Fitting a nanobody to the strands and loops of a nucleoside phosphorylase

A protein surface that mixes oily and charged side chains poses an awkward chemical problem. Covering its nonpolar parts releases water, but any polar group buried along the way needs a new hydrogen-bonding partner. The site here is such a surface: a stretch of strands and loops on a pyrimidine/purine nucleoside phosphorylase from Gallionellaceae, where phenylalanines share space with lysine, arginine and acidic residues.

The target sequence is: MSDRIDNVSVGKKSNVFFDGKCVSHSVFFPDGSRKTVGVVLPNSKLTFNVGAPELMEITAGSCSVKIAGEAAFNTYAAGSSFKVAENSSFDIHTGADAVDYVCSFG

The binder is a nanobody of 118 residues, which starts as: QVQLVESGGGLVQPGGSLRLSCVASGFTSRDAMMNWFRQAPGKEREFVAGVVIIYDKLYYADSVKGRFTVSRDDAKNTVYLQMNSLKPEDTGVYYCKRVDFSTNRPLWGQGTQVTVSS

This is the structural model for those sequences.
């Protein structure tokens, strides 16, 4: 996995969630698609409600994630990913380190 | 209630023009994107053109560049697709799609048929 995304436009307005515990920026591809690139700050316990299906790729750090309908939290570190179904949700917990991610939709 | 309504489709000869409209109702945020997709029989929906509303940034598929133009009338909450120099390959059902960035929830219209035939 590359350390960068090339040939995109980056929205300068940040997406801010949970009083700043999660911040991302939208990136727009020439094919009209969008991803977000973001961070979940350390020591956060957040619940995200999902509209379109999501692929969450962890690019730095490690977190614990429980997807709605699954029995337990699982650990996701850099290089790993998880999918969340349309109209579902997930809980994400970070420890002492921030967690970087790329989120794809669809 | 939020919804998207496409209109302006029809039957046109090759080389002709059509203007599609997508009227969005119940939306207040400009932090969104609006895209046109099309679907020919037996094929998957494909991206045609679109706009990131807050930035007024336009995108076009290579197959329509120079022939199609996206424009907006914010007072009417409408996005247009001006289609010129139409080809039989442009035939399909045209859909508009909106994604509000605060929810990441897509909304699709019901579609409007465009048929390019001699």
């Amino acid at each position: 996995m590359s350390d960068r995304i090339d040939n995109v436009s980056v929205g300068k307005k940040s997406n801010v969630f949970f009083d700043g515990k999660c911040v991302s920026h939208s990136v727009f591809f020439p094919d009209g698609s969008r991803k977000t690139v973001g961070v979940v700050l350390p020591n956060s316990k957040l619940t995200f409600n999902v509209g379109a299906p999501e692929l969450m790729e962890i690019t730095a750090g490690s977190c614990s994630v429980k997807i709605a309908g699954e029995a337990a939290f699982n650990t996701y570190a850099a290089g790993s990913s998880f999918k969340v179904a349309e109209n579902s949700s997930f809980d994400i917990h970070t420890g002492a380190d921030a967690v970087d991610y790329v989120c794809s939709f669809g | 209630q939020v919804q998207l309504v496409e209109s302006g489709g029809g039957l046109v000869q090759p080389g002709g023009s059509l203007r599609l409209s997508c009227v969005a109702s119940g939306f207040t945020s400009r932090d969104a994107m609006m895209n046109w997709f099309r679907q020919a029989p037996g094929k998957e929906r494909e991206f045609v053109a679109g706009v990131v509303i807050i930035y007024d940034k336009l995108y076009y598929a290579d197959s329509v560049k120079g022939r199609f133009t996206v424009s907006r009338d914010d007072a009417k909450n409408t996005v247009y697709l001006q289609m010129n120099s139409l080809k039989p390959e442009d035939t399909g059902v045209y859909y508009c799609k909106r994604v509000d960035f605060s929810t990441n929830r897509p909304l699709w219209g019901q579609g409007t048929q465009v048929t390019v035939s001699s």

All structures and effects on binding here are a model's predictions, not measurements. Residues are numbered sequentially along each chain, without an antibody numbering scheme. A script chooses the mutations, and each mutant is built on the running best and compared with it. Mutations are always in the binder.

At the start, the binder's Met33 in CDR1, Val52, Tyr55 and Tyr59 in CDR2, and Phe101 in CDR3 surround the target's Phe28. Nearby, the binder's Asn35 hydrogen-bonds to the backbone of target Gly32, and its framework Phe47 rests on target Asp31 and Gly32.

Consider Asp31→Glu, which is predicted to leave binding about where it is. This CDR1 aspartate forms a salt bridge with the target's Lys13. Glutamate keeps the bridge and also leans against the lysine, but the extra methylene seems to buy little. The starting design remains the running best.

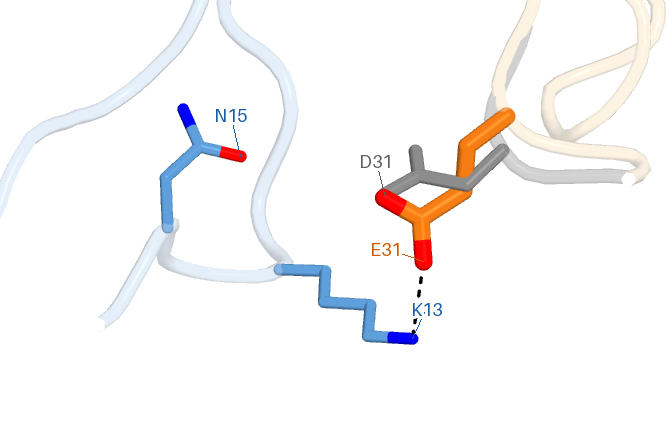
Asp31→Glu beside target Lys13 and Asn15, with the old side chain in gray, the new one in orange and the target's residues in blue. Only one of the repeated predictions is pictured each time, with dashes for its possible hydrogen bonds; the text goes by what most predictions agree on, which may be fewer bonds.

Met33→Ser/Tyr55→Leu/Tyr59→Asn/Ser102→Val is computed to be very unfavorable for binding. Ser102 has no steady contact to lose, but the other three all touch the target's Phe28, and Tyr55 also hydrogen-bonds to the target backbone at Lys12 and Lys13. The mutant has no reliable placement on the target. Shrinking so much of the cover over Phe28 is a plausible cause, though no single mutation can be blamed.

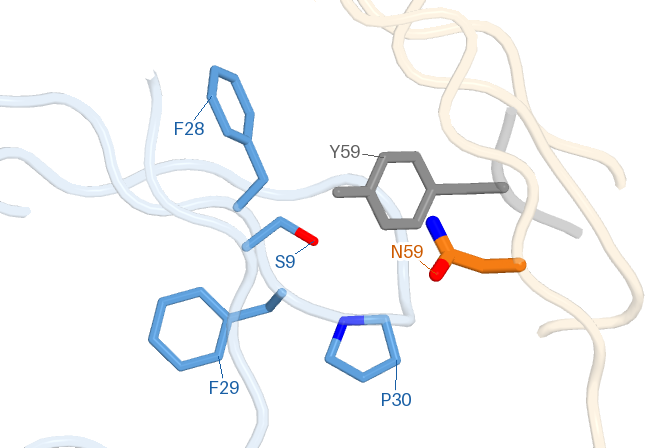
Tyr59→Asn, shown with target Ser9, Phe28, Phe29 and Pro30.

With Tyr59→His, the binder's predicted hold on the target is essentially unchanged. The tyrosine hydrogen-bonds to target Ser9 and lies against Phe28, Phe29 and Pro30, while histidine keeps only the Pro30 contact. That so much can go at no clear cost suggests these contacts are worth less than they look. The running best keeps its tyrosine.

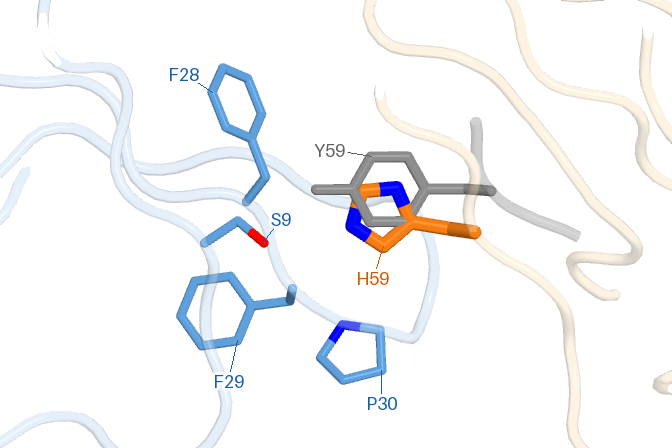
Tyr59→His, shown with target Ser9, Phe28, Phe29 and Pro30.

Asn35→Tyr/Ile54→Asp/Lys57→Thr/Asn104→Arg renders the binder far less sticky in the model. Ile54 and Lys57 only graze the target, but both asparagines make specific bonds: Asn35 to the backbone of target Gly32, and Asn104 to target Arg34 and, through its own backbone, to Ala52. Asn104 also touches target Phe105. No convincing complex emerges. Bulk at position 35 and a positive charge facing Arg34 are both reasonable suspects.

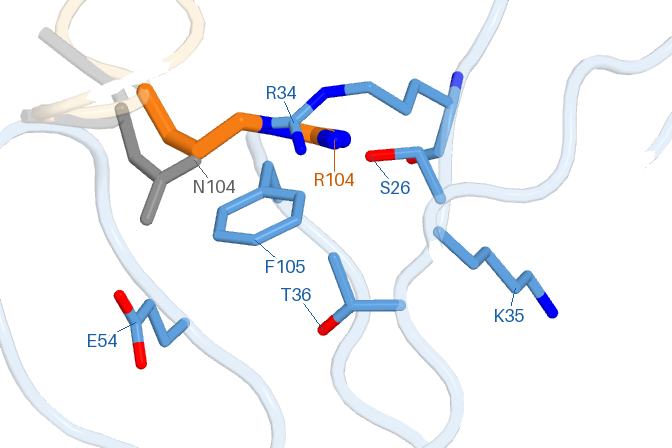
Asn104→Arg laid onto the earlier design's pose, with target residues including Arg34, Glu54 and Phe105.

Consider Val52→Thr, which is expected to worsen binding. Both side chains touch the target's Phe28, and the binder's Tyr59 even gains a contact with target Gly32. Threonine has nearly the shape of valine, with a hydroxyl in place of a methyl, so the likely cost is a polar group pressed against an aromatic ring with no partner to replace water.

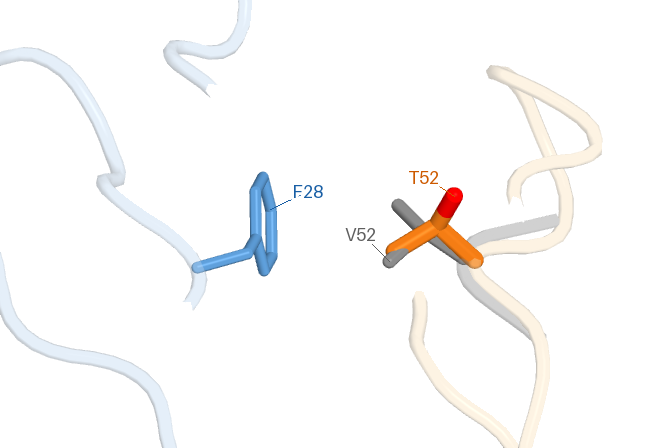
Val52→Thr next to target Phe28.

Asp31→Thr/Ile54→Val/Lys57→Arg/Thr103→Ile is predicted to be strongly unfavorable. It removes the acid that pairs with target Lys13 and alters residues that merely brush target Lys13, Ser9 and Gly51. The model cannot place the mutant with confidence, and the modest contacts involved do not readily explain so large a loss.

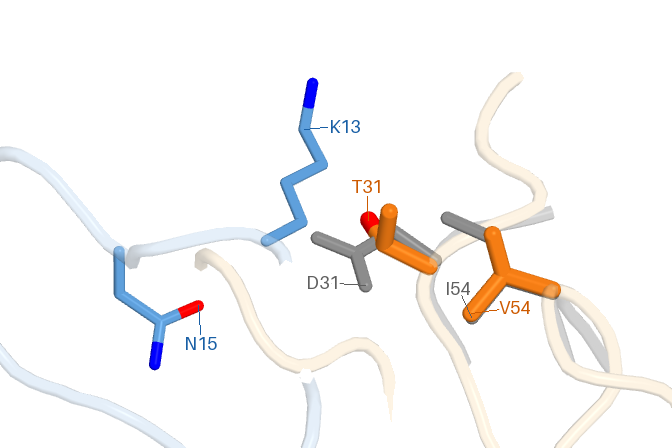
Asp31→Thr and Ile54→Val, shown with target Lys13 and Asn15.

With Met33→Phe, the modelled hold loosens sharply. The methionine lies against the target's Phe28 and Arg34, and this one substitution leaves no dependable binding pose. Phenylalanine is also nonpolar, so shape is the probable issue: a flexible chain can thread into a space that a broad, rigid ring cannot.

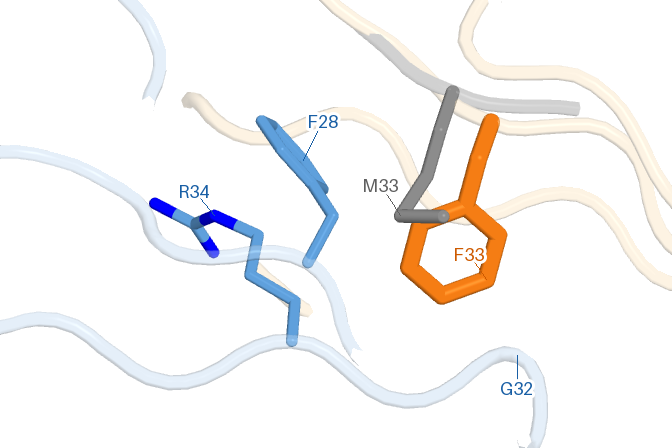
Met33→Phe among target Phe28, Gly32 and Arg34.

Arg105→Leu makes the binder stickier toward the target in the prediction. The CDR3 arginine hydrogen-bonds to target Asn87, whereas leucine settles against Gly51, Ala52 and Glu86. The backbone hydrogen bond to target Ala52 passes from the binder's Asn104 to Thr103, and Tyr55 loses its bond to target Lys12. A compact nonpolar side chain covering these loops seems to be worth more than an exposed hydrogen bond from a long, mobile one. This mutant becomes the running best.

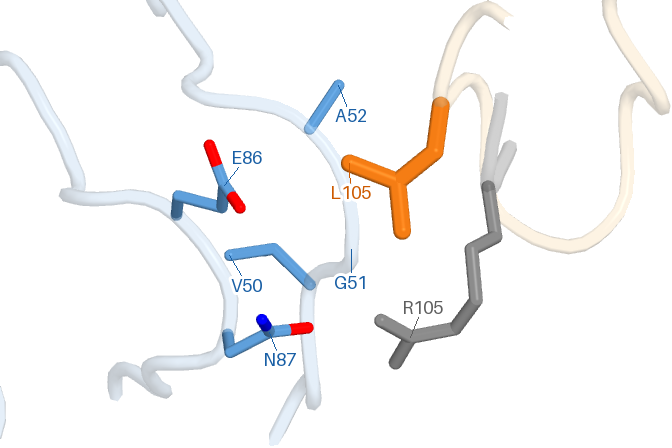
Arg105→Leu, shown with target Val50, Gly51, Ala52, Glu86 and Asn87.

Consider Tyr55→Leu/Phe101→Leu/Asn104→Ser/Leu105→Ser, which is computed to weaken binding greatly. It takes two aromatic rings off the target's Phe28, shortens the side chain that bonds to target Arg34, and swaps the new leucine for something small and polar. No trustworthy pose results, and the damage could come from any or all of these changes.

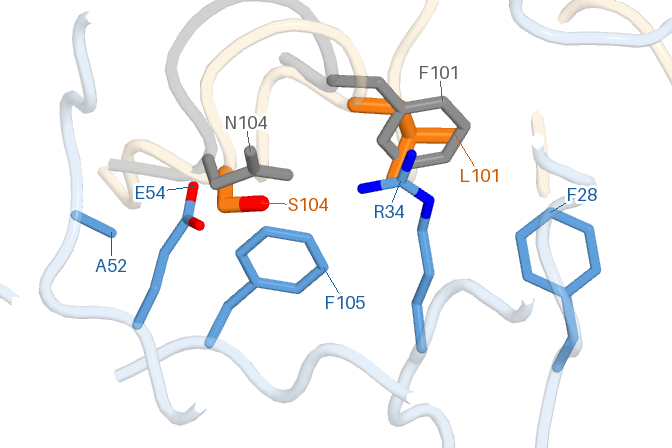
Asn104→Ser and Phe101→Leu laid onto the earlier design's pose, with target residues including Phe28, Arg34 and Phe105.

Val52→Met/Lys57→Arg/Tyr59→Phe/Leu105→Ile is expected to be highly unfavorable for binding. The changes look conservative, yet the model finds no firm way to dock the mutant. Methionine may crowd target Phe28, phenylalanine lacks the hydroxyl that reaches target Ser9, and isoleucine presents a different shape to target Gly51 and Ala52. Their effects cannot be separated.

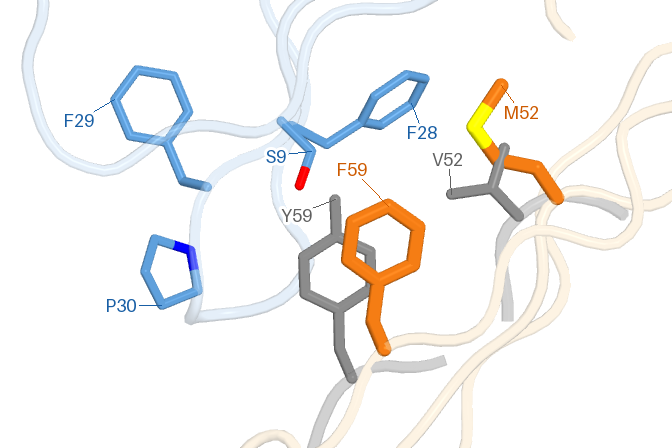
Tyr59→Phe and Val52→Met, shown with target Ser9, Phe28, Phe29 and Pro30.

With Val52→Gln/Lys57→Thr, the predicted hold becomes much looser. Glutamine still touches the target's Phe28, while threonine gives up the lysine's faint contact with target Ser9. A polar amide against the ring would echo the threonine result at position 52, although the second mutation may contribute.

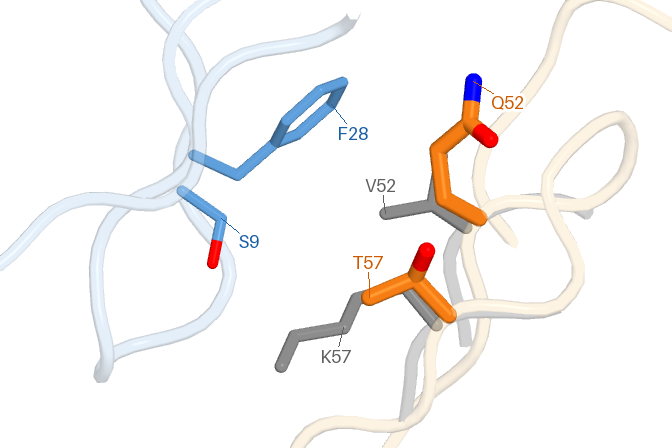
Val52→Gln and Lys57→Thr beside target Ser9 and Phe28.

Asp31→Glu/Lys57→Ile renders the binder stickier, according to the model. In the running best, Asp31 no longer makes a steady contact, and glutamate restores the salt bridge to target Lys13. Isoleucine replaces a lysine that scarcely meets target Ser9 and reaches Phe28, while the binder's Met33 picks up target Ser33. More nonpolar cover on Phe28 is an appealing explanation, since glutamate alone made little difference earlier, but that was in another background. Both mutations join the running best.

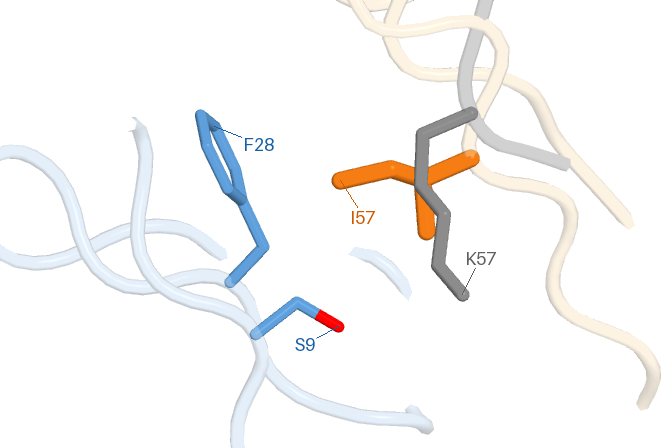
Lys57→Ile beside target Ser9 and Phe28.

Consider Met33→Leu/Tyr59→Val/Phe101→Tyr/Asn104→Met, which is predicted to worsen binding severely. Three of the original residues touch the target's Phe28, with Tyr59 now bonding to its backbone as well, and methionine cannot stand in for the amide of Asn104 at target Arg34. The mutant has no credible pose. Keeping a patch largely nonpolar is apparently not enough to preserve its fit.

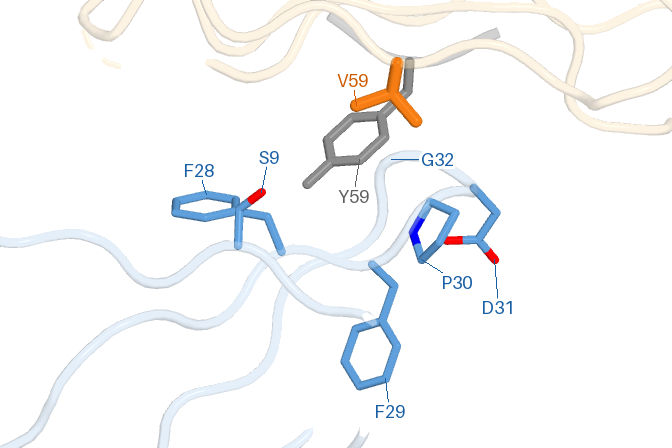
Tyr59→Val, shown with target Ser9 and the stretch from Phe28 to Gly32.

Tyr55→Val/Tyr59→Ser/Phe101→Gly/Thr103→Lys is very unfavorable for computed binding. It strips three rings from around the target's Phe28, removes the hydrogen bond from Tyr55 to target Lys13, and puts a charge where CDR3 pairs with the backbone of target Ala52. The complex is no longer placed with any certainty, plausibly because so much contact surface is gone.

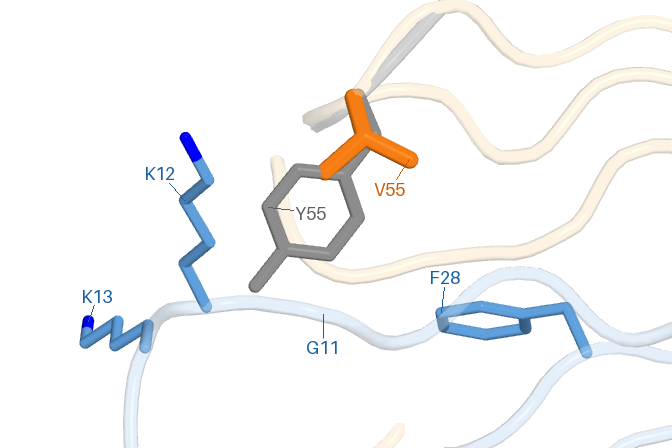
Tyr55→Val laid onto the earlier design's pose, with target Gly11, Lys12, Lys13 and Phe28.

With Val52→Ala/Ile53→Val/Tyr59→Leu/Ser102→Asn, the modelled hold tightens. Alanine still touches the target's Phe28. Leucine gives up the tyrosine's hydrogen bonds and its contacts with Phe28 and Pro30, and lies against target Phe29 and Gly32. Positions 53 and 102 make no steady contact before or after. Elsewhere, Tyr55 gains packing against target Lys13, while Glu31 loses its salt bridge and Met33 its contact with target Ser33. Smaller nonpolar side chains may let CDR2 sit more comfortably, but no single mutation can take the credit. All four are carried into the running best.

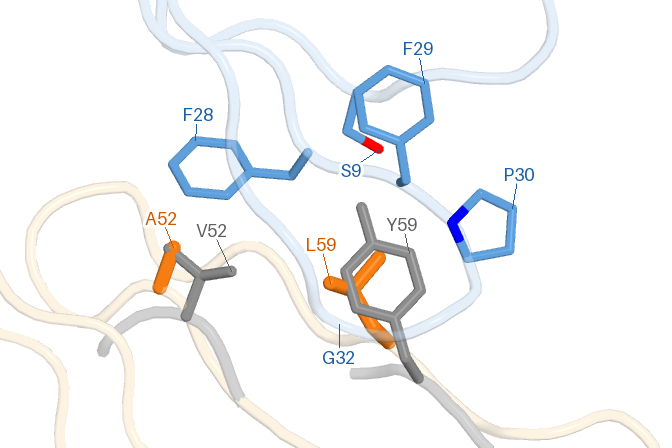
Tyr59→Leu and Val52→Ala, shown with target Ser9, Phe28, Phe29, Pro30 and Gly32.

Tyr55→Gly/Leu105→Ile leaves the binder much less sticky in the prediction. Glycine keeps none of the tyrosine's contacts with target Gly11, Lys13 and Phe28, including the backbone hydrogen bond. Isoleucine holds on to target Gly51 and Ala52 but loses Glu86. The Glu31 salt bridge returns and the binder's Phe47 gains target Pro30, without making up the deficit. The missing ring is probably the larger loss, though it is not tested alone.

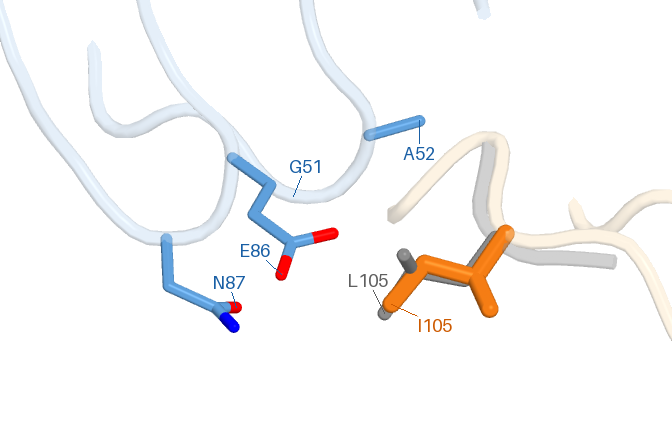
Leu105→Ile, shown with target Gly51, Ala52, Glu86 and Asn87.

Consider Phe101→Leu, which is expected to weaken binding. The CDR3 phenylalanine touches both Phe28 and Arg34 on the target. Leucine stays against Arg34 and adds a hydrogen bond to it through the backbone, but no longer reaches Phe28. The ring's span across both residues appears to matter more than the new bond.

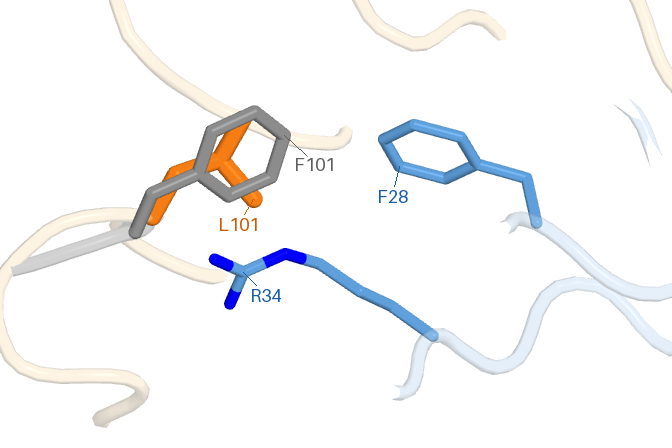
Phe101→Leu next to target Phe28 and Arg34.

The best design overall carries Asp31→Glu/Val52→Ala/Ile53→Val/Lys57→Ile/Tyr59→Leu/Ser102→Asn/Arg105→Leu. It is predicted to bind far better than the starting nanobody, and its interface is modelled with confidence.

Its sequence is: QVQLVESGGGLVQPGGSLRLSCVASGFTSREAMMNWFRQAPGKEREFVAGVAVIYDILLYADSVKGRFTVSRDDAKNTVYLQMNSLKPEDTGVYYCKRVDFNTNLPLWGQGTQVTVSS

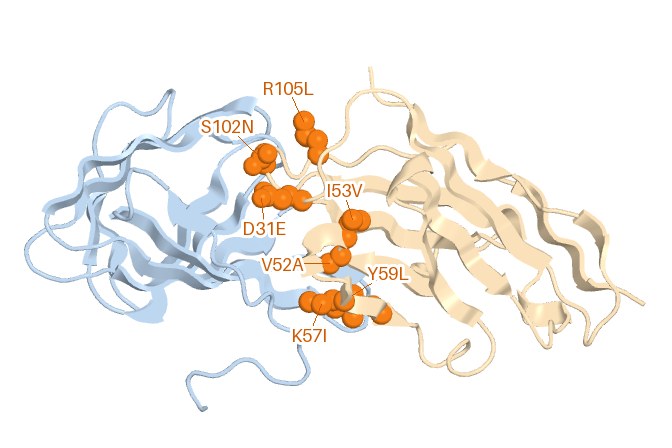
The whole final complex, with the target in pale blue, the binder in pale orange and the side chains that differ from the start as orange spheres.

Above all, the predictions favor a well-fitted nonpolar cover for the target's Phe28. On the binder, that means a flexible methionine at 33, a small nonpolar residue at 52, tyrosine at 55 and phenylalanine at 101. Isoleucine at 57 and leucine at 59 extend the cover, though both arrive alongside other mutations. At a second patch, leucine at 105 is preferred over arginine against target Gly51, Ala52 and Glu86.

The polar contacts that persist run from the binder's Asn35 and Tyr55 to the target backbone at Gly32 and Lys13, and from Asn104 to target Arg34, with CDR3 also pairing backbone to backbone with target Ala52. Their individual worth is untested, while the salt bridge from position 31 and the hydrogen bonds of Tyr59 appear dispensable. The predictions argue against a polar side chain at 52, a rigid ring at 33, and trimming the aromatic residues at 55 and 101.